Side-chain replacements in a nanobody designed against an Aeropyrum CoxG homolog

Target, the CoxG homolog from Aeropyrum: MKVRYEGSFEVSKTPEEVFEFLTDPKRFSRAFPGFKSVEVEDGSFTIELRLSLGPLRGDARVRASFEDLEKPSKATVKGSGRGAGSTLDFTLRFAVEPSGGGSRVSWVFEGNVGGLAASMGGRVLDSLARRMINDVISGVKRELGEA

Starting nanobody, numbered sequentially along the chain: DVQLVESGGGLVQAGGSLRVSCAASGRTSSINKMGWFRQAPGKEREFVAAIHVTLGVTYYADSVKGRFTISRDSAKNTVYLQMNSLKPEDTAVYYCAALPSEQVNIGRIGVPYDYWGQGTQVTVSS

A model of the two together, with the target as the first chain:
Amino acid sequence: MKVRYEGSFEVSKTPEEVFEFLTDPKRFSRAFPGFKSVEVEDGSFTIELRLSLGPLRGDARVRASFEDLEKPSKATVKGSGRGAGSTLDFTLRFAVEPSGGGSRVSWVFEGNVGGLAASMGGRVLDSLARRMINDVISGVKRELGEA
Amino acid sequence: DVQLVESGGGLVQAGGSLRVSCAASGRTSSINKMGWFRQAPGKEREFVAAIHVTLGVTYYADSVKGRFTISRDSAKNTVYLQMNSLKPEDTAVYYCAALPSEQVNIGRIGVPYDYWGQGTQVTVSS
Repeated sequence: MKVRYEGSFEVSKTPEEVFEFLTDPKRFSRAFPGFKSVEVEDGSFTIELRLSLGPLRGDARVRASFEDLEKPSKATVKGSGRGAGSTLDFTLRFAVEPSGGGSRVSWVFEGNVGGLAASMGGRVLDSLARRMINDVISGVKRELGEA
Repeated sequence: DVQLVESGGGLVQAGGSLRVSCAASGRTSSINKMGWFRQAPGKEREFVAAIHVTLGVTYYADSVKGRFTISRDSAKNTVYLQMNSLKPEDTAVYYCAALPSEQVNIGRIGVPYDYWGQGTQVTVSS
């Protein structure tokens, strides 16, 4: 099942600070709800999470890498995940640009979902994804010191 | 608010090319995507193409893939639609449209956008 999500959010930190945060897996990984651990190797990273997203429950693992870094402002992340009876292959593109003395992060996520998550249907999956994405963005703001 | 002004429409022979432009003004920093829709006489308005204004990701209707190219000049808040290999069935009023940014936008490619221009006529003669 193919999914596509996008959005933007603002933070008060400078574009350079935000981009450094978003491209450091040891820092941004802590923004994920249920974060357990991160391991970084050769430009790739593996994040372990405890999912609790409606029927999607249990341990999950995401392996990804940064591609096409266009510092100081743009990056592409490609990766895959498994957990809660489900699979995901994805591409995330994001850009950081100045906004009102701080920064705006714009992002596009494209993925292919399999297993339990795919069997729930697109409307249910989209609702759960919205909740997860909002929680991740809240985590990013918290880790950047936005309160 | 956002204002959208189209230009560049006109008459062209089948097989020819035409470039239409859309300039955005006003509160443009809140725009997520800009795109083009078209409406032929007696038909429903249909999606043509869109571009994510910051990331440059592009989207096309199947009927125009390989013939039309959407692009942007972010410095001028302008999007362009280059239309090649034009056919009489491409004859329509072409509307520029903009979708504002949200923290999460789900599946908003071919659904109605929030802001619209007044349209520019493209006529392809045989």

All structures and effects on binding are computed estimates, untested by experiment.

1. N32F+P100L+E102P. In the starting design, the initial baseline, Asn32 (CDR1) grazes target Glu6. In CDR3, Pro100 makes no steady contact and Glu102 forms a backbone hydrogen bond with target Ser8. The variant is a predicted gain for binding and becomes the baseline. Phe32 lies against target Glu6, Gly7, Ser8 and Ser106, Pro102 keeps the backbone bond, and Leu100 stays clear. Covering the strand surface with a ring plausibly helps, although no replacement is isolated.

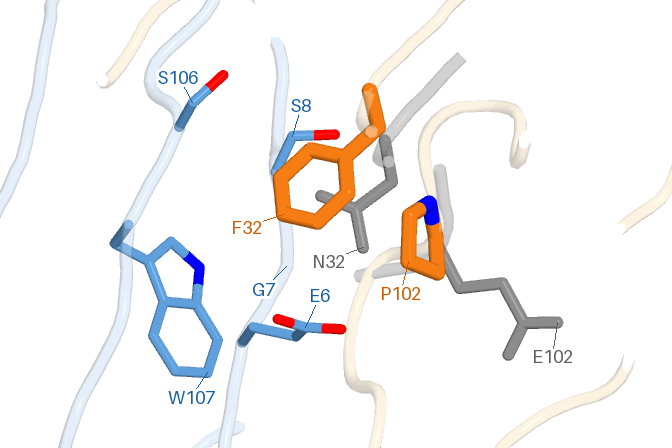
N32F and E102P near target Glu6, Gly7, Ser8 and Ser106, with old side chains gray, new ones orange and target residues blue. In every panel, a dashed line is a polar contact in that particular model; a bond that most other predictions lack is treated as absent in the text.

2. K33S+N105Q. Lys33 (CDR1) forms a salt bridge with target Glu6, which Asn105 (CDR3) also hydrogen-bonds. Modeled binding regresses sharply from the baseline. Ser33 has no steady contact, and Gln105 retains the backbone bond and packing but loses a further hydrogen bond. Leaving the acidic Glu6 without its positive partner is a likely cause.

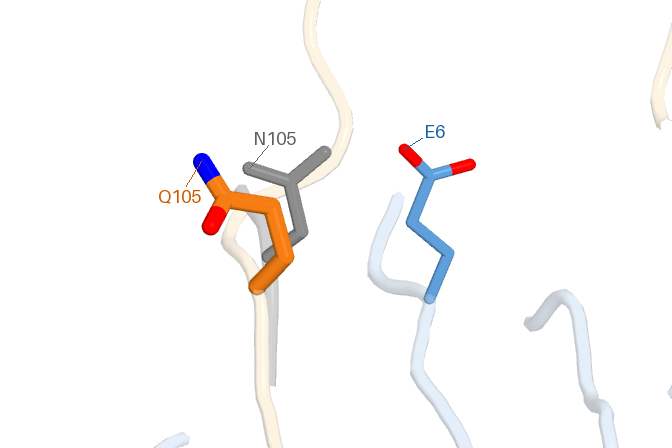
N105Q beside target Glu6.

3. S30A+L55N. Ser30 (CDR1) brushes target Arg104, while Leu55 (CDR2) nestles against target Arg93, Phe94, Ala95, Ser106, Trp107 and Val108. The pair is predicted to leave a far poorer binder, with no reliable placement on the target. A polar amide probably substitutes badly for leucine on this largely nonpolar patch.

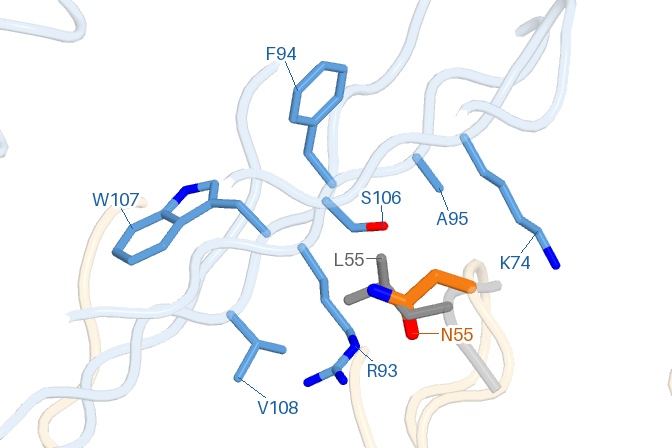
L55N at target residues 93–95 and 106–108.

4. H52V+N105P. His52 (CDR2) rests on target Val108, and both it and Asn105 hydrogen-bond to target Glu6. The modeled complex appears more stable, and both replacements enter the baseline. Val52 keeps the Val108 contact, while Pro105 packs against target Trp107, Ile133 and Asn134. Binder Ile106 now supplies the backbone bond to Glu6. The gain may come from seating a nonpolar ring between the target's strand and helix.

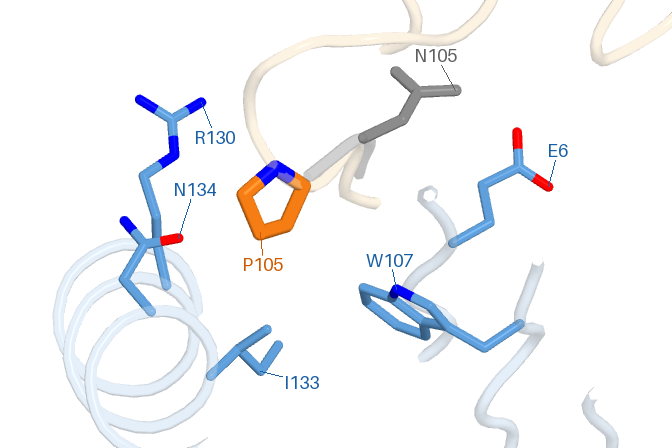
N105P among target Glu6, Trp107, Ile133 and Asn134.

5. F32N+T54H+I106K. Phe32 covers target Glu6, Gly7 and Ser106. Thr54 (CDR2) hydrogen-bonds to target Lys74 and Ser106 and touches Glu97, and Ile106 (CDR3) lies along target Glu6. The combination badly hurts predicted binding, and no trustworthy pose emerges. Removing the ring may contribute, but the starting design docks with Asn32, so the bulkier His54 and charged Lys106 are also suspect.

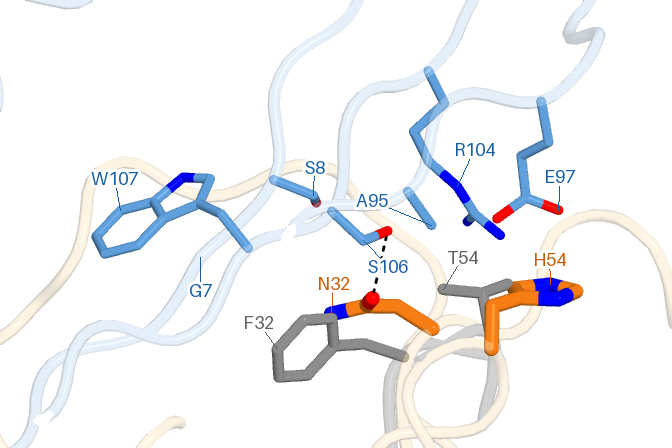
T54H and F32N near target Gly7, Ala95, Glu97 and Ser106.

6. S29N+F32V. The backbone of Ser29 (CDR1) hydrogen-bonds to target Arg104, close to where Phe32 meets the strands. The variant is a large predicted loss, and its position on the target is uncertain. Valine is hydrophobic but may be too short to cover the same surface as phenylalanine; Asn29 could share responsibility.

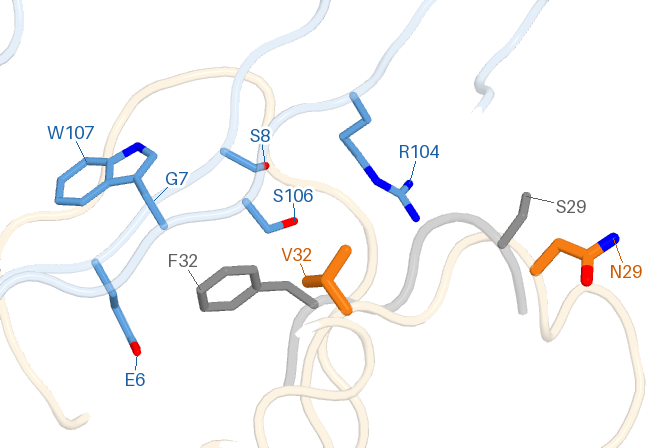
F32V and S29N near target Glu6, Gly7, Arg104 and Ser106.

7. Y59V. Tyr59 (CDR2) leans on target Arg4 and hydrogen-bonds to Glu6. Computed binding shows essentially no change, and the baseline stands. Val59 only skims Arg4 and cannot form the hydrogen bond, so both tyrosine interactions appear dispensable here.

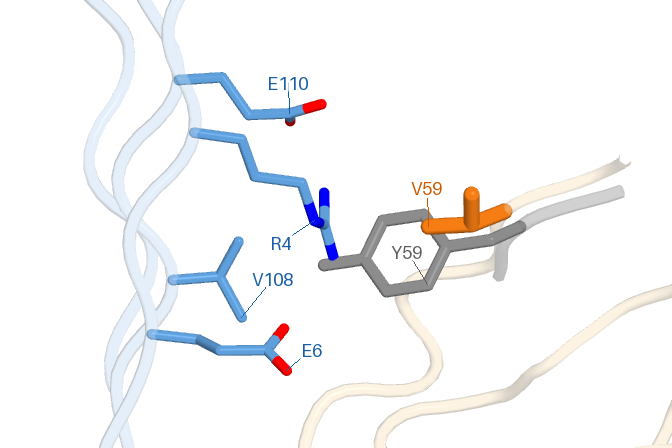
Y59V near target Arg4 and Glu6.

8. V52F+G110E. Val52 contacts target Val108, whereas Gly110 (CDR3) has no steady partner. The prediction is a poorer binder than the baseline. Phe52 reaches target Glu6 as well as Val108, but binder Val57 loses its own contact with Val108, and Glu110 finds no partner. The ring may crowd its neighbors, or Glu110 may restrict a loop that needs glycine's flexibility.

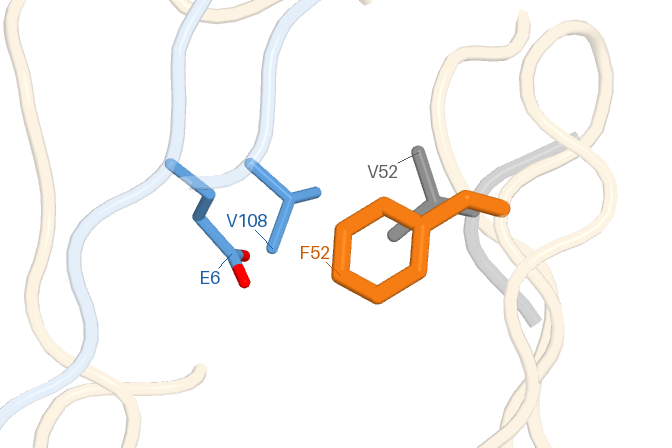
V52F beside target Glu6 and Val108.

9. L55A+G107V. Leu55 spans target residues 93–95 and 106–108, and Gly107 (CDR3) lightly contacts target Arg4 and Tyr5. The modeled complex appears much less stable. Ala55 just reaches target Ala95 and Ser106, while Val107 gains packing on target Tyr5 and Arg130. As in variant 3, losing leucine's hydrophobic bulk is the likeliest explanation.

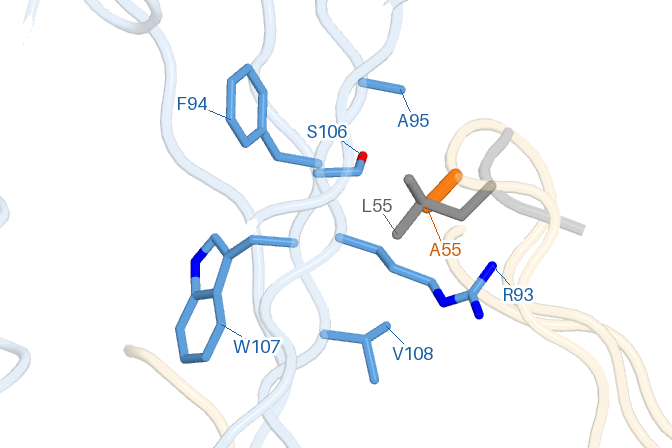
L55A at target residues 93–95 and 106–108.

10. K33R+L55V+G107W. Lys33 pairs with target Glu6, Leu55 fills its patch on the strands, and Gly107 sits near target Arg4 and Tyr5. These replacements hurt predicted binding. Arg33 preserves the salt bridge, and binder Trp107 contacts target Tyr5 and Arg130 and hydrogen-bonds to Asp126. Val55, however, retains only target Arg93, Ser106 and Val108. Partial coverage would fit a milder loss than with alanine, though the accompanying replacements differ.

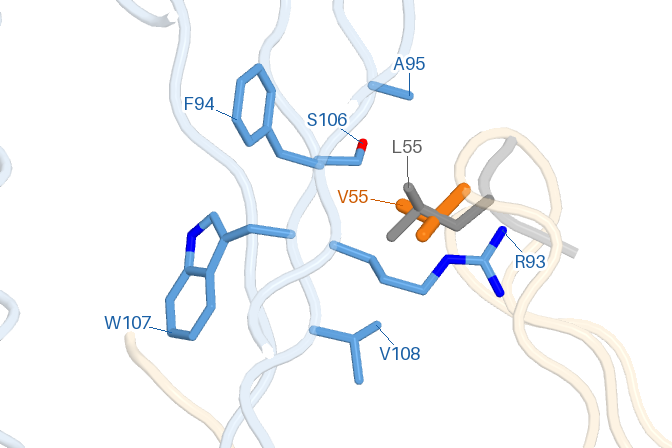
L55V at target residues 93–95 and 106–108.

11. K33L+I106V. Both original residues engage target Glu6, Lys33 through its charge and Ile106 through packing and a backbone bond. The variant is a large predicted loss. Val106 keeps both interactions, but Leu33 makes no steady contact. Together with variant 2, this points to the salt bridge as important.

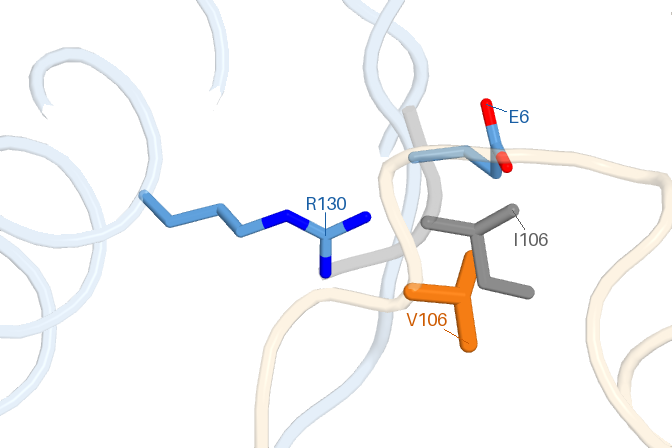
I106V near target Glu6 and Arg130.

12. G56D+I106A. Gly56 (CDR2) has no steady target contact, and Ile106 runs alongside target Glu6. Computed binding falls below the baseline. Asp56 only brushes target Lys74, without a salt bridge, while Ala106 gives up Glu6 and grazes target Arg130. A larger side chain at 106 may help hold CDR3 against the strand, although Asp56 could also strain its loop.

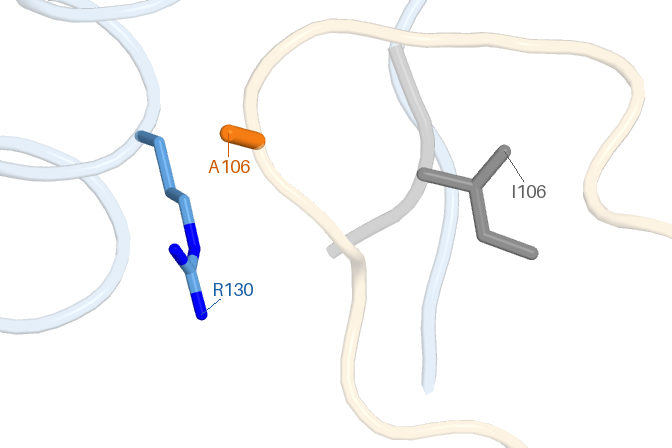
I106A near target Arg130, with the old binder laid onto the new pose.

13. T54A. The backbone of Thr54 hydrogen-bonds to target Lys74, and the residue also bonds to target Ser106 and packs against Glu97. The replacement is predicted to yield a better binder and joins the baseline. Ala54 makes only glancing contact with those residues and target Ala95. The contacts do not explain the gain, which does belong to this replacement alone.

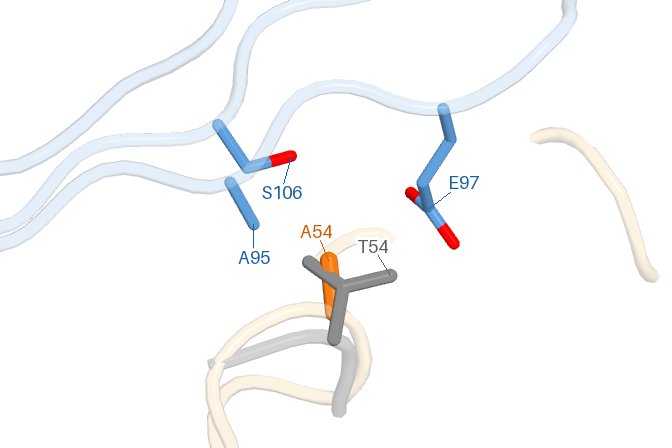
T54A near target Ala95, Glu97 and Ser106.

14. S101A+V104G+I106A. Within CDR3, Ser101 skims target Ser8 and Arg104, Val104 has no steady contact, and Ile106 adjoins target Glu6. The modeled complex appears less stable. Ala101 packs on target Arg104 and Gly104 grazes Ser8, but Ala106 leaves Glu6 for faint contact with target Ile133, Asn134 and Ile137. Binder Pro105 also loses target Trp107, suggesting that the smaller side chains let the loop slip.

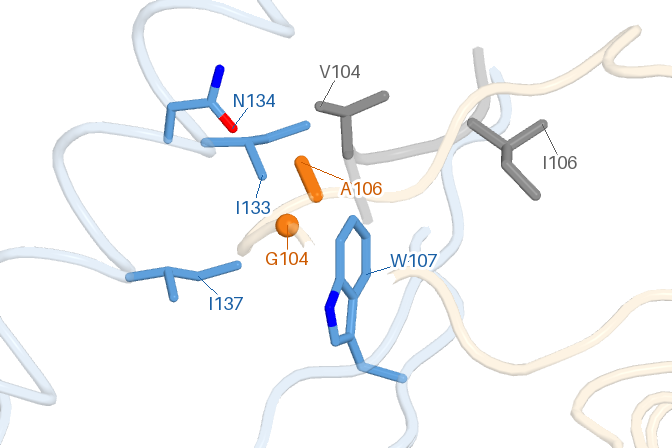
I106A and V104G near target Trp107, Ile133, Asn134 and Ile137, with the old binder laid onto the new pose.

15. Q103D. Gln103 (CDR3) makes no lasting contact with the target. The replacement has no appreciable effect on predicted binding and is not retained. Asp103 is likewise unengaged, which probably explains why its charge is tolerated.

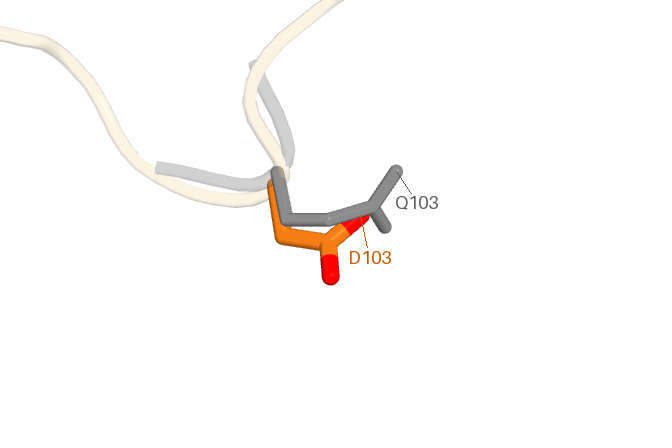
Q103D, with no target residue close enough to draw.

16. Q103D+I106A+G107D. Gln103 is free of the target, Ile106 lies on target Glu6, and Gly107 borders target Arg4 and Tyr5. The variant is a predicted loss. Asp103 and Asp107 form salt bridges with target Lys141 and Arg130, respectively, while Ala106 keeps the backbone bond to Glu6 but not the packing. Charge pairs exposed to water often add little, and may fail to offset the missing isoleucine.

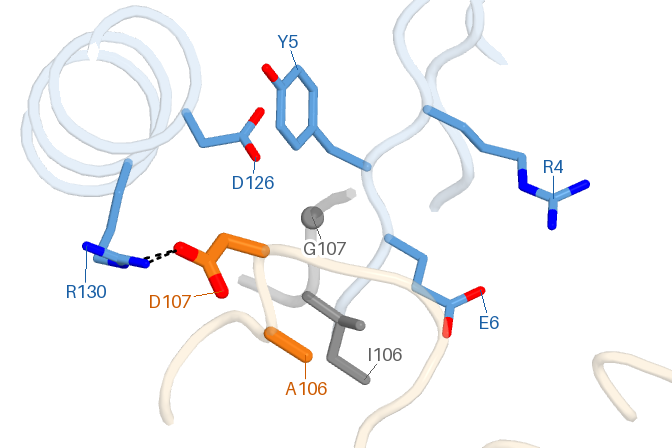
I106A and G107D near target Tyr5, Glu6, Asp126 and Arg130.

17. S29P+P105K+G107Y. Ser29 bonds to target Arg104, Pro105 rests against target Trp107, Ile133 and Asn134, and Gly107 lightly touches target Arg4 and Tyr5. Modeled binding regresses from the baseline. Pro29 keeps its bond, and Tyr107 gains a backbone bond with target Arg4. Lys105 leaves the proline's site and takes over the backbone bond to target Glu6 from Ile106. This shift in strand pairing, with the loss of proline packing, may account for the decline.

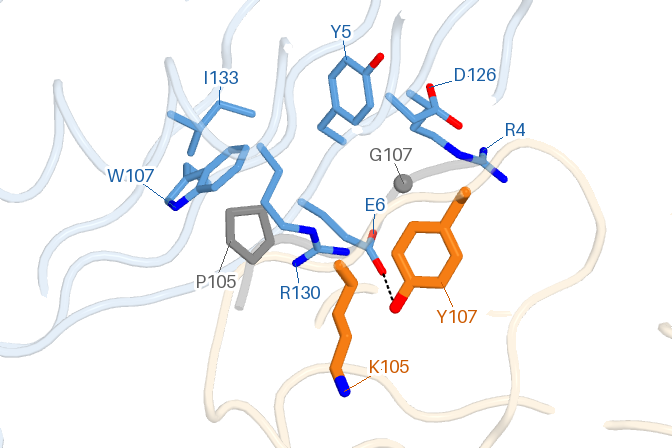
P105K and G107Y near target Arg4, Glu6, Trp107 and Ile133.

The best design is variant 13, which carries N32F+H52V+T54A+P100L+E102P+N105P. It is predicted to bind far better than the starting nanobody, with a confidently modeled interface.

Final sequence: DVQLVESGGGLVQAGGSLRVSCAASGRTSSIFKMGWFRQAPGKEREFVAAIVVALGVTYYADSVKGRFTISRDSAKNTVYLQMNSLKPEDTAVYYCAALLSPQVPIGRIGVPYDYWGQGTQVTVSS

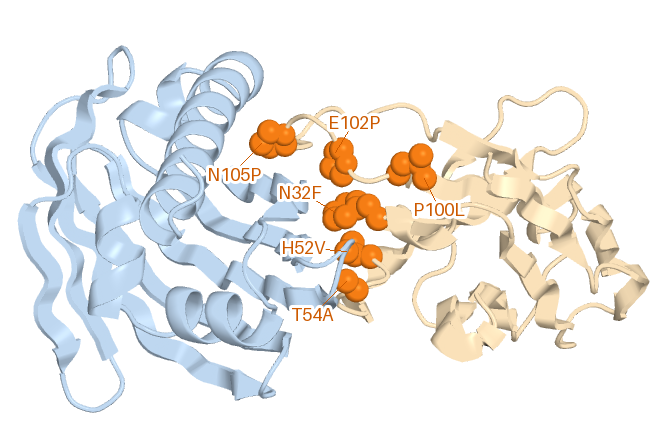
The final complex, with the target pale blue, the binder pale orange and side chains that differ from the start as orange spheres.

The predictions favor a binder that covers the target's strands with nonpolar side chains and pairs a positive charge with target Glu6. Lys33 supplies that charge, and arginine can form the same bridge. Leu55 spans target residues 93–95 and 106–108, Phe32 covers target Glu6, Gly7 and Ser106, and the compact Val52 meets target Val108. In CDR3, Pro102 rests on target Gly7, Pro105 packs against target Trp107, Ile133 and Asn134, and Ile106 provides both packing and a backbone bond at Glu6. These preferences are inferred from combined replacements. Single replacements show that alanine is favored over threonine at binder position 54, and that positions 59 and 103 tolerate valine and aspartate.

The models argue against removing the charge at binder position 33, making 55 smaller or polar, and shrinking 32 or 106. Extra contacts are not enough in themselves: every variant that replaces binder Gly107 gains interactions there, yet is predicted to bind less well.